# Shaping a minibinder for a fungal lectin domain

The target is a ricin B lectin domain-containing protein from Rhizoctonia solani: MSISDGIYRIFNVGNEKYRLAFYDSDTVKANDSSNVKVEIKNVTSGQQIRFNDSGVNPSTSDWFGYNTNLKPNNRVIQRTNKQGLTGDNLLWAITSAGPEQYSIKVWNGDAAWTLPSNPGNPTDINLEPSGGKPEQLWKIEKA

The starting design is an 83-residue minibinder: GISEEVRRLIRELREAVEGSEKPDKNQIAKLLNRILGDLDSISRRAFRVWRLMLRLSSAKGTDYEKFKRDMREAINEFERLVN

Structure prediction before any mutation:
């Protein structure tokens, strides 16, 4: 089941306390208390995702992305305009894995959003090879 | 008007800042994220004050009296702007 355009909150299935959180940071974070929302928008080839704080002009929120040139520390990137990321590097593949459960992968590869084992608070979200583990599954709920 | 939930969260934020000699900045950042996520709408000016509060909570240092003073002023302004 493909996800519709809309405003959502995103929680980790493997550690249900963790959800996406906004920080003034180059990378997207998760923490155990945030209620911040994201916009998910379907485009021709996949999805774009950004923070959608209520009433905030979306032009101040970059679309989340990834940089294939960063090694070994692949992260979900928040400040994508600052890094000059464009095109497919702002594009995700969100795939249903059950009721309200999804895998979120880079569009052109196998790397999936992954909550680290024993995460800090807050934590970055890693991009790791997809293995279907609960830390790579996300509950995406309408806000 | 703002919702009762947001009003309660603002009171919790104020208590987290004022109720300790050494406030827990991580707790404060978590509250800020809850407040923003629960607002129906926010002006650009209010959002800038919210971001200032998040930056104050992320700053390293142990000058807790300055932190508390700066946060108190920011919370008061934020509450005025969203009320």
């Amino acid at each position: 089941m493909s996800i519709s355009d809309g405003i959502y909150r995103i929680f980790n299935v493997g550690n249900e306390k963790y959800r996406l959180a906004f920080y003034d940071s180059d990378t997207v974070k998760a923490n155990d208390s945030s209620n911040v929302k994201v916009e998910i928008k379907n485009v021709t080839s996949g999805q774009q995702i950004r923070f959608n704080d209520s009433g905030v002009n979306p032009s101040t929120s970059d679309w989340f992305g990834y940089n294939t040139n960063l090694k070994p520390n692949n992260r979900v990137i928040q400040r994508t305009n600052k890094q000059g990321l464009t095109g497919d590097n702002l594009l995700w593949a969100i795939t249903s894995a059950g009721p309200e459960q999804y895998s979120i992968k880079v569009w052109n590869g196998d790397a999936a959003w992954t909550l680290p084992s024993n995460p800090g608070n807050p934590t970055d979200i890693n991009l790791e090879p997809s293995g279907g583990k609960p830390e790579q599954l996300w509950k995406i709920e309408k806000a | 008007g703002i919702s009762e939930e947001v009003r309660r969260l603002i009171r919790e934020l104020r208590e987290a800042v004022e109720g300790s000699e050494k406030p827990d900045k991580n707790q404060i950042a978590k509250l800020l994220n809850r407040i923003l996520g629960d607002l129906d709408s926010i002006s650009r000016r209010a959002f800038r004050v919210w971001r200032l509060m998040l930056r104050l909570s992320s700053a390293k240092g142990t000058d807790y009296e300055k932190f508390k003073r700066d946060m108190r002023e920011a919370i008061n302004e934020f509450e005025r702007l969203v009320n």

The site consists mostly of target loops. The binder's second helix meets target D32 through V36 and the strand residue R9, its following loop meets target S54, and its third helix covers target F22, Y23, D24 and V56. All structures and effects on binding here are computed estimates, untested by experiment.

Each variant is made from the incumbent, the best design so far, and compared with it. Residues belong to the binder unless marked as the target's.

## 1. K30→R and N83→Q

What follows from K30→R in helix 2, with N83→Q at the chain's end?

Result: The modelled interface deteriorates sharply. K30 forms a salt bridge with target D32 and rests against target S33, while N83 has no lasting contact. The variant cannot be placed reliably, so even conservative substitutions can be costly, though their separate effects are unknown.

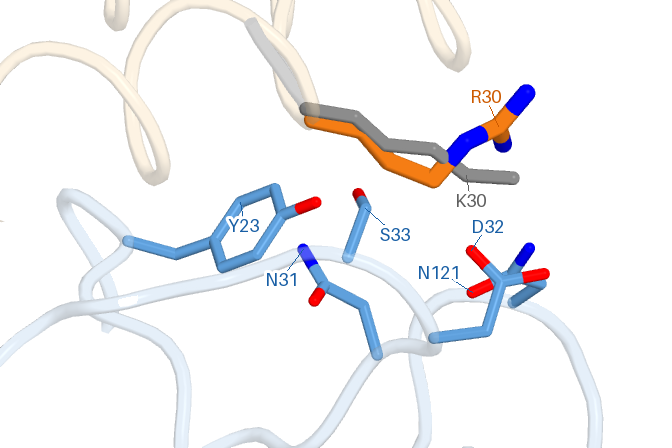
K30→R, with the old side chain gray, the new one orange, and target Y23, D32, S33 and N121 in blue. Each close-up shows one of several predicted models, with close polar atoms joined by dashes; only those that persist from model to model count as bonds in the text.

## 2. R34→Q

How does helix 2 respond to R34→Q?

Result: The modelled interface deteriorates greatly. Arginine lies against target S33; with the shorter, neutral glutamine, no convincing bound arrangement emerges. Reach or charge may matter in this particular sequence background.

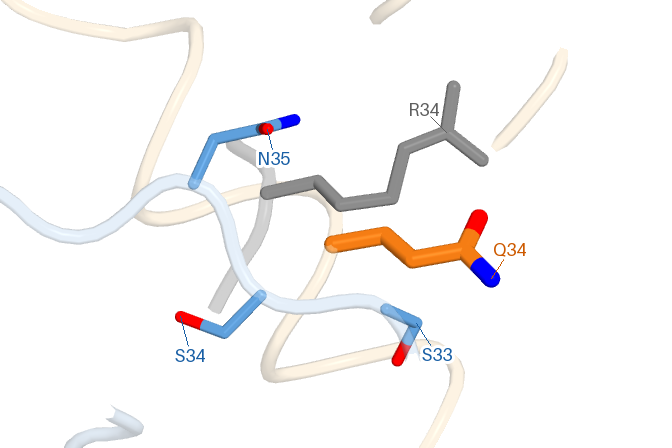
R34→Q beside target S33, S34 and N35.

## 3. R45→E

What does a charge reversal in helix 3, R45→E, do?

Result: The modelled interface improves greatly, and this variant becomes the incumbent. Neither side chain steadily touches the target. Elsewhere, the L39 backbone gains a hydrogen bond to target K37, and R55 settles against target D24. The effect appears indirect, perhaps through charge balance in an arginine-rich stretch.

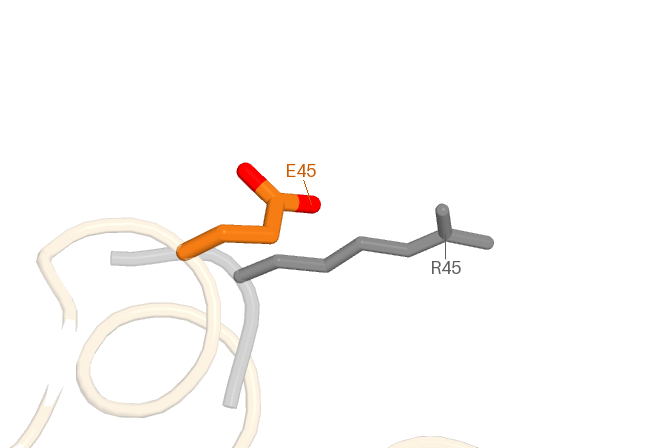
R45→E, with no target residue near enough to draw.

## 4. K30→Y and F47→N

Suppose helix 2 gains a ring through K30→Y while helix 3 gives one up through F47→N?

Result: A large deterioration of the modelled interface follows. In the incumbent, K30 pairs with target D32 and F47 leans on target F22 and D53. The variant has no dependable placement, which could reflect the lost charge, the lost nonpolar surface or both.

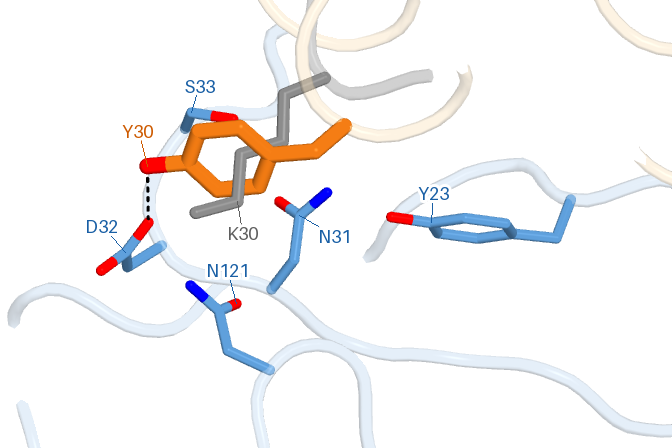
K30→Y near target Y23, D32, S33 and N121.

## 5. I42→S

What happens with I42→S, in the loop between these helices?

Result: The modelled interface deteriorates severely. I42 holds target S54 through both side-chain packing and a backbone-to-backbone hydrogen bond. Serine could offer the same backbone bond, yet the binder's position becomes uncertain, suggesting that a branched, nonpolar side chain helps seat the loop.

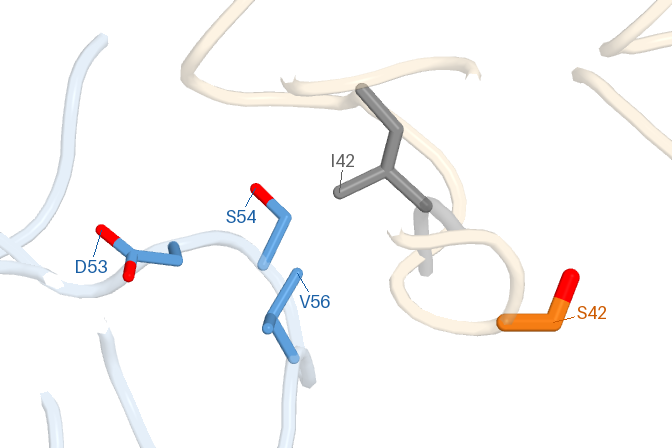
I42→S overlaid on the earlier pose, beside target D53, S54 and V56.

## 6. S43→L, L54→Y, R55→K and S58→N

How does S43→L in the loop combine with L54→Y, R55→K and S58→N in helix 3?

Result: Together they make the modelled interface deteriorate steeply. Beforehand, L54 covers target Y23 and D24, and R55 forms a salt bridge with that aspartate; the serines only graze the target. No trustworthy complex emerges. Disturbance around target D24 is plausible, but no substitution is isolated.

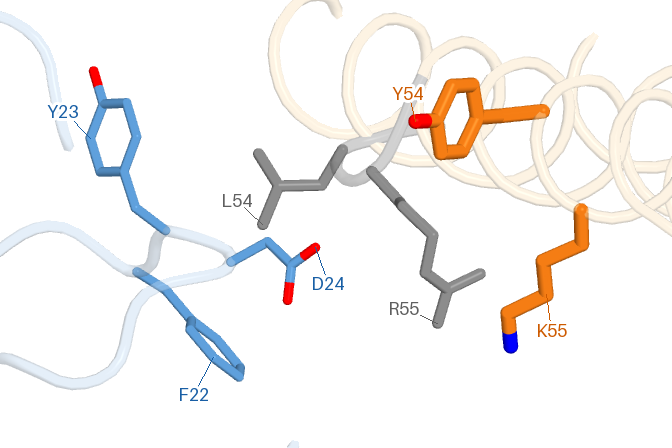
L54→Y and R55→K overlaid on the earlier pose, with target F22, Y23 and D24.

## 7. N33→I

What if N33→I puts a hydrocarbon side chain in place of a helix 2 amide?

Result: The modelled interface deteriorates markedly. N33 nestles among target A21, F22, S34 and V36, hydrogen bonding to target S34 and the backbone of target F22. Isoleucine's side chain cannot make such bonds, which probably explains why the variant finds no clear footing.

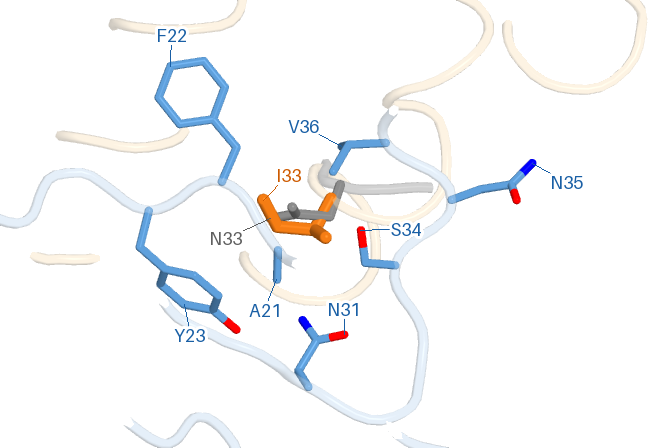
N33→I overlaid on the earlier pose, among target A21, F22, S34 and V36.

## 8. N33→H

And a polar ring at the same position, N33→H?

Result: Again the modelled interface deteriorates greatly, leaving the docking uncertain. Histidine can form hydrogen bonds, but it is larger and positions its polar atoms differently. The niche beside target F22 seems to select for asparagine's shape as well as its polarity.

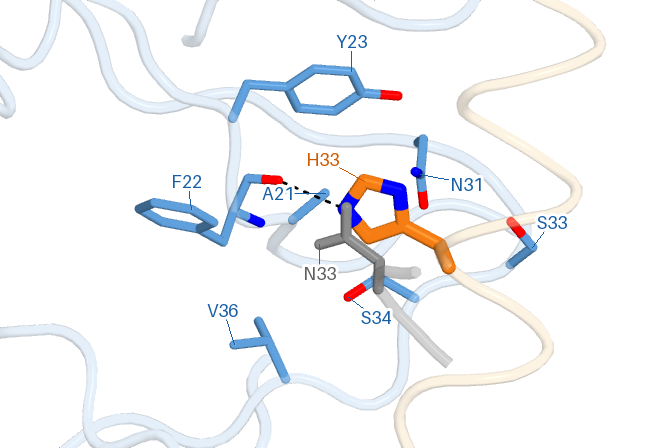
N33→H among target A21, F22, S34 and V36.

## 9. A29→Y and S41→Q

What comes of enlarging side chains with A29→Y in helix 2 and S41→Q in the loop?

Result: The modelled interface suffers a large deterioration. A29 fits against target Y23, whereas S41 only brushes target S54. Tyrosine may crowd a space suited to a methyl group, although the variant yields no reliable structure and either substitution could contribute.

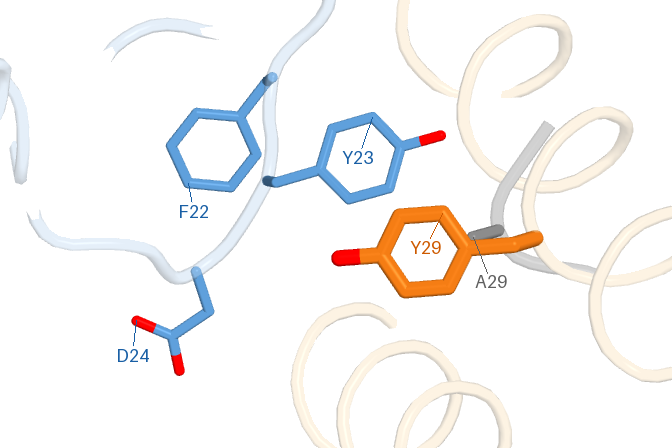
A29→Y beside target F22, Y23 and D24.

## 10. R34→Q and L52→K

How does R34→Q fare on the present incumbent, paired with L52→K in helix 3?

Result: The modelled interface improves, and both substitutions carry forward. R34 by now only skims target S33 and N35, whereas Q34 packs against target S33 and hydrogen bonds to its backbone. Position 52 has no steady contact either way. Elsewhere, R44 engages target V56 and N57, F47 reaches target V56, and K30 leaves target S33.

This sequence differs from variant 2 by both E45 and K52, so glutamine's value appears to depend on its surroundings.

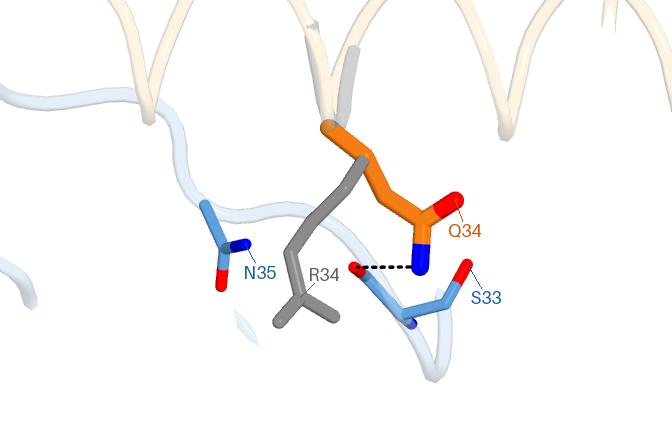
R34→Q beside target S33 and N35.

## 11. W50→L

What does W50→L, a smaller nonpolar residue in helix 3, bring?

Result: The modelled interface deteriorates substantially. Tryptophan rests on target F22, while leucine makes no stable contact, presumably for lack of reach. L36 picks up target F22, but L54 loses target Y23 and D24, and N33 loses its bond to target S34.

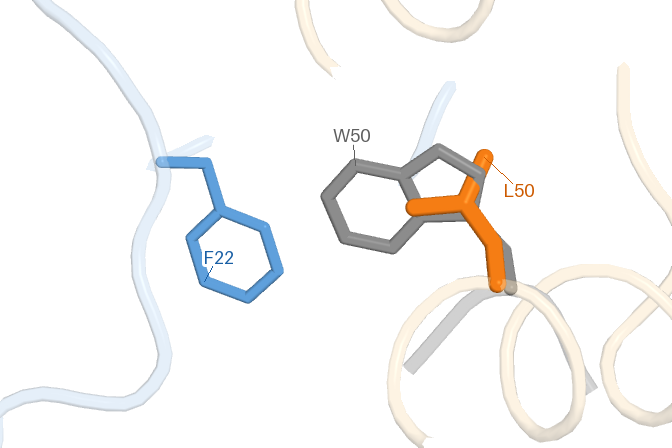
W50→L beside target F22.

## 12. L36→Y

Where does L36→Y in helix 2 lead?

Result: It leads to a major deterioration of the modelled interface. Leucine contacts target V36, and its backbone bonds to target S54. Tyrosine instead lies against target D53 and bonds to the backbones of target N52 and D53. Meanwhile, I42 and R44 lose packing, and N33 loses its bond to target S34. The new hydrogen bonds apparently cannot repay the disturbed fit.

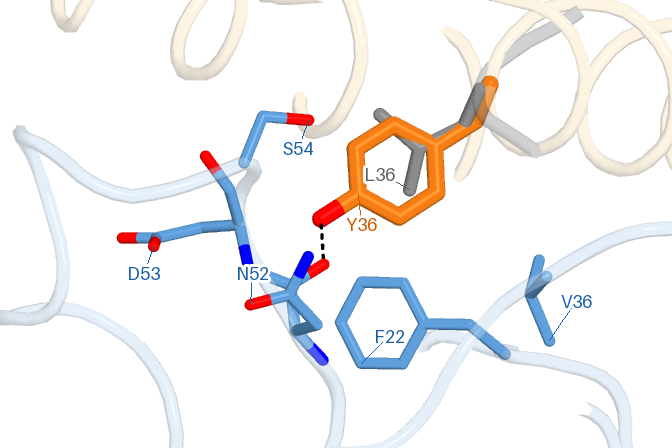
L36→Y among target F22, V36, N52, D53 and S54.

## 13. D40→N and W50→F

What about D40→N in the loop together with W50→F?

Result: The modelled interface holds about level, and the incumbent stays. Position 40 remains peripheral, and F50 only grazes target F22. New contacts may compensate: L36 meets target F22, S41 bonds to target S54 through their backbones, and R44 meets target P58. The N33 and L54 losses of variant 11 recur, so they alone are unlikely to explain that decline.

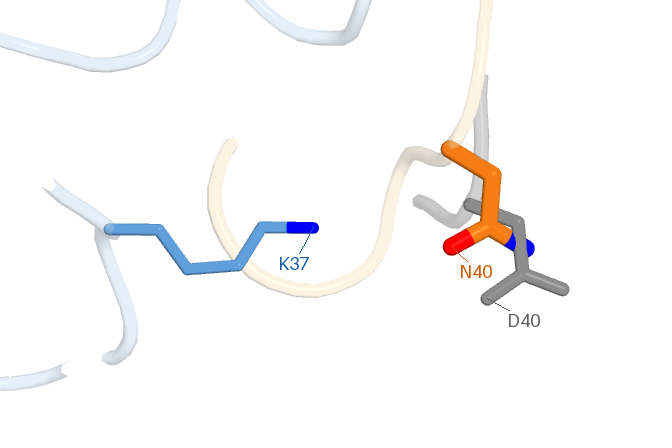
D40→N near target K37.

## 14. N33→I

What does N33→I do now that Q34 and K52 are present?

Result: The modelled interface once more deteriorates sharply. Asparagine still bonds to target S34 and the target F22 backbone, and isoleucine again gives no credible placement. Seeing this in another background strengthens the case for the amide.

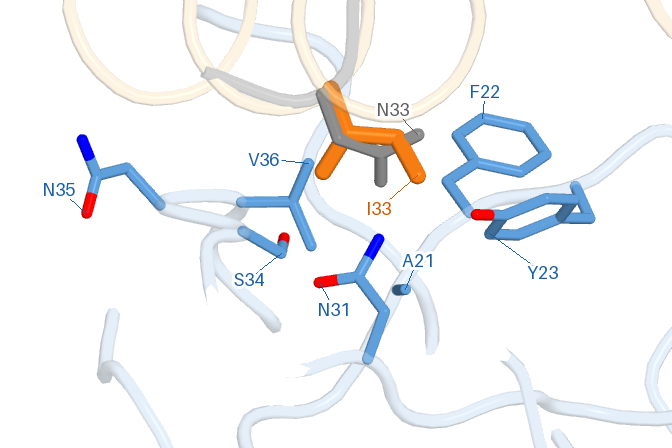
N33→I overlaid on the earlier pose, near target A21, F22, S34 and V36.

## 15. K30→Y and G37→N

How does helix 2 take K30→Y with G37→N?

Result: The modelled interface deteriorates heavily. The incumbent pairs K30 with target D32, and the G37 backbone bonds to target R9; the variant's contacts are unresolved. A side chain at 37 may obstruct that close approach, but tyrosine at 30, also present in variant 4, is equally suspect.

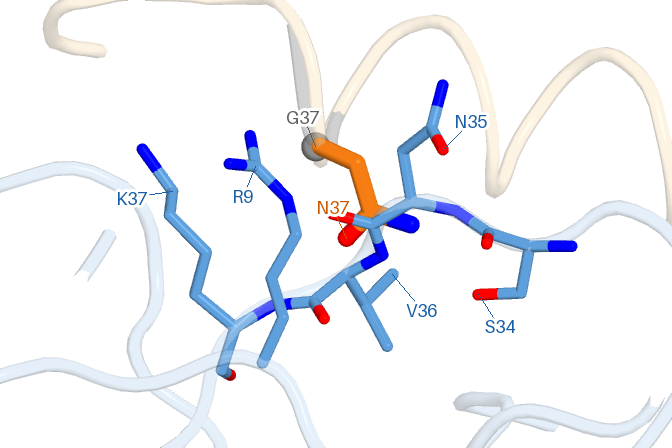
G37→N overlaid on the earlier pose, near target R9, N35, V36 and K37.

## 16. K30→R, D40→N, R44→E and S58→Q

What is the joint effect of K30→R in helix 2, D40→N in the loop, and R44→E and S58→Q in helix 3?

Result: The modelled interface improves, making this the incumbent. Where S58 scarcely reaches target D24, the longer Q58 packs against target Y23 and D24 and bonds to the aspartate's backbone. R30 trades the salt bridge to target D32 for glancing contacts, E44 keeps only a light touch on target V56, and N40 stays marginal. Bonds from N26 to target N121 and from N33 to target S34 disappear.

Q58 offers the most visible gain, but the credit cannot be separated. Despite variant 1, arginine at 30 is acceptable in this setting.

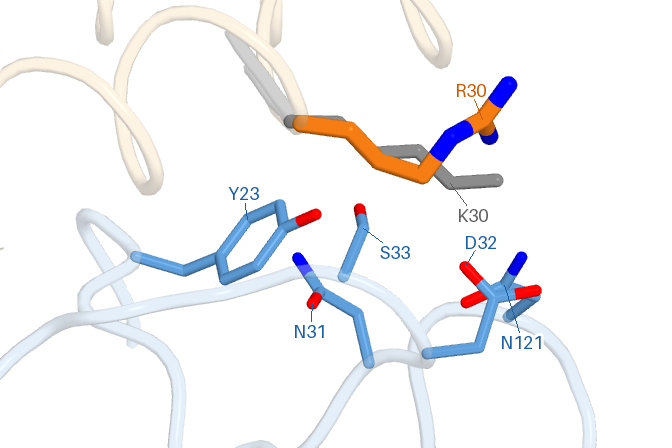
K30→R near target Y23, N31, D32, S33 and N121.

## 17. I42→V and E44→V

What changes when I42→V and E44→V place valines where the loop joins helix 3?

Result: The modelled interface is essentially unchanged, and neither substitution is kept. V42 preserves the packing and backbone bond with target S54, while V44, like glutamate, merely brushes target V56. Set beside variant 5, this supports a preference for a branched, nonpolar residue at 42.

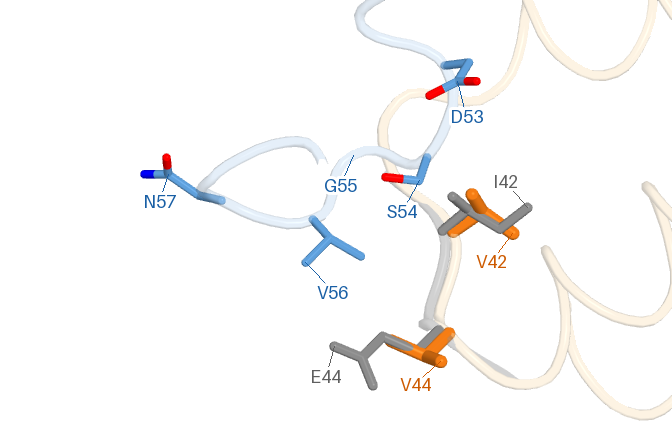
I42→V and E44→V along target D53 through N57.

## 18. G37→K and F47→Y

How does G37→K in helix 2 play out alongside F47→Y in helix 3?

Result: The modelled interface deteriorates by a wide margin, with no well-defined complex. In the incumbent, the G37 backbone bonds to target R9, and F47 sits among target F22, D53 and V56. Lysine may crowd or repel target R9, or tyrosine's hydroxyl may fit poorly; the pairing leaves both possibilities open.

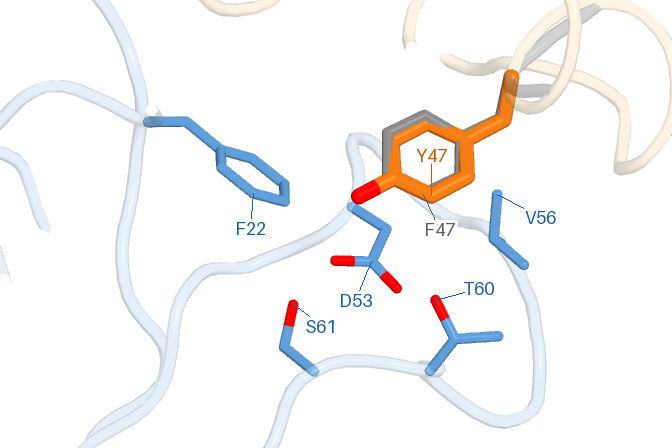
F47→Y overlaid on the earlier pose, among target F22, D53, V56 and T60.

## What this target wants from a binder

The best design is variant 16: GISEEVRRLIRELREAVEGSEKPDKNQIARLLNQILGDLNSISEEAFRVWRKMLRLSQAKGTDYEKFKRDMREAINEFERLVN

It carries K30→R, R34→Q, D40→N, R44→E, R45→E, L52→K and S58→Q. Its interface is predicted with confidence and improves greatly on the start.

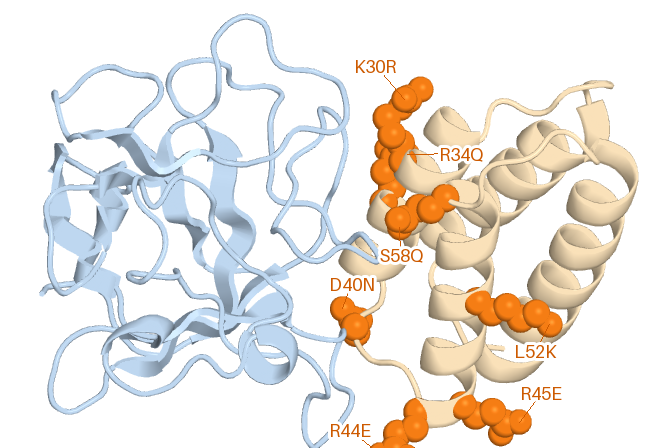
The final complex, with the target pale blue, the binder pale orange and side chains that differ from the start as orange spheres.

In helix 2, the predictions favor asparagine at 33, bonded to the target F22 backbone, and leucine at 36 against target V36. They also favor keeping A29 small beside target Y23 and G37 bare beside target R9, though that evidence comes from combined substitutions. D38 and the L39 backbone add hydrogen bonds to target N35 and K37, respectively. In the loop, isoleucine or valine at 42 suits target S54.

In helix 3, the favored design sets aromatic F47 and W50 against target F22, with L54 and R55 around target D24. Glutamines at 34 and 58 suit the polar surface near target S33 and D24, although each succeeds only alongside other substitutions. Glutamate at 45 is favored despite having no steady contact.

The predictions argue against isoleucine or histidine at 33, tyrosine at 36, serine at 42 and leucine at 50. Less directly, they discourage tyrosine at 29 or 30, added bulk at 37 and more polar replacements for F47.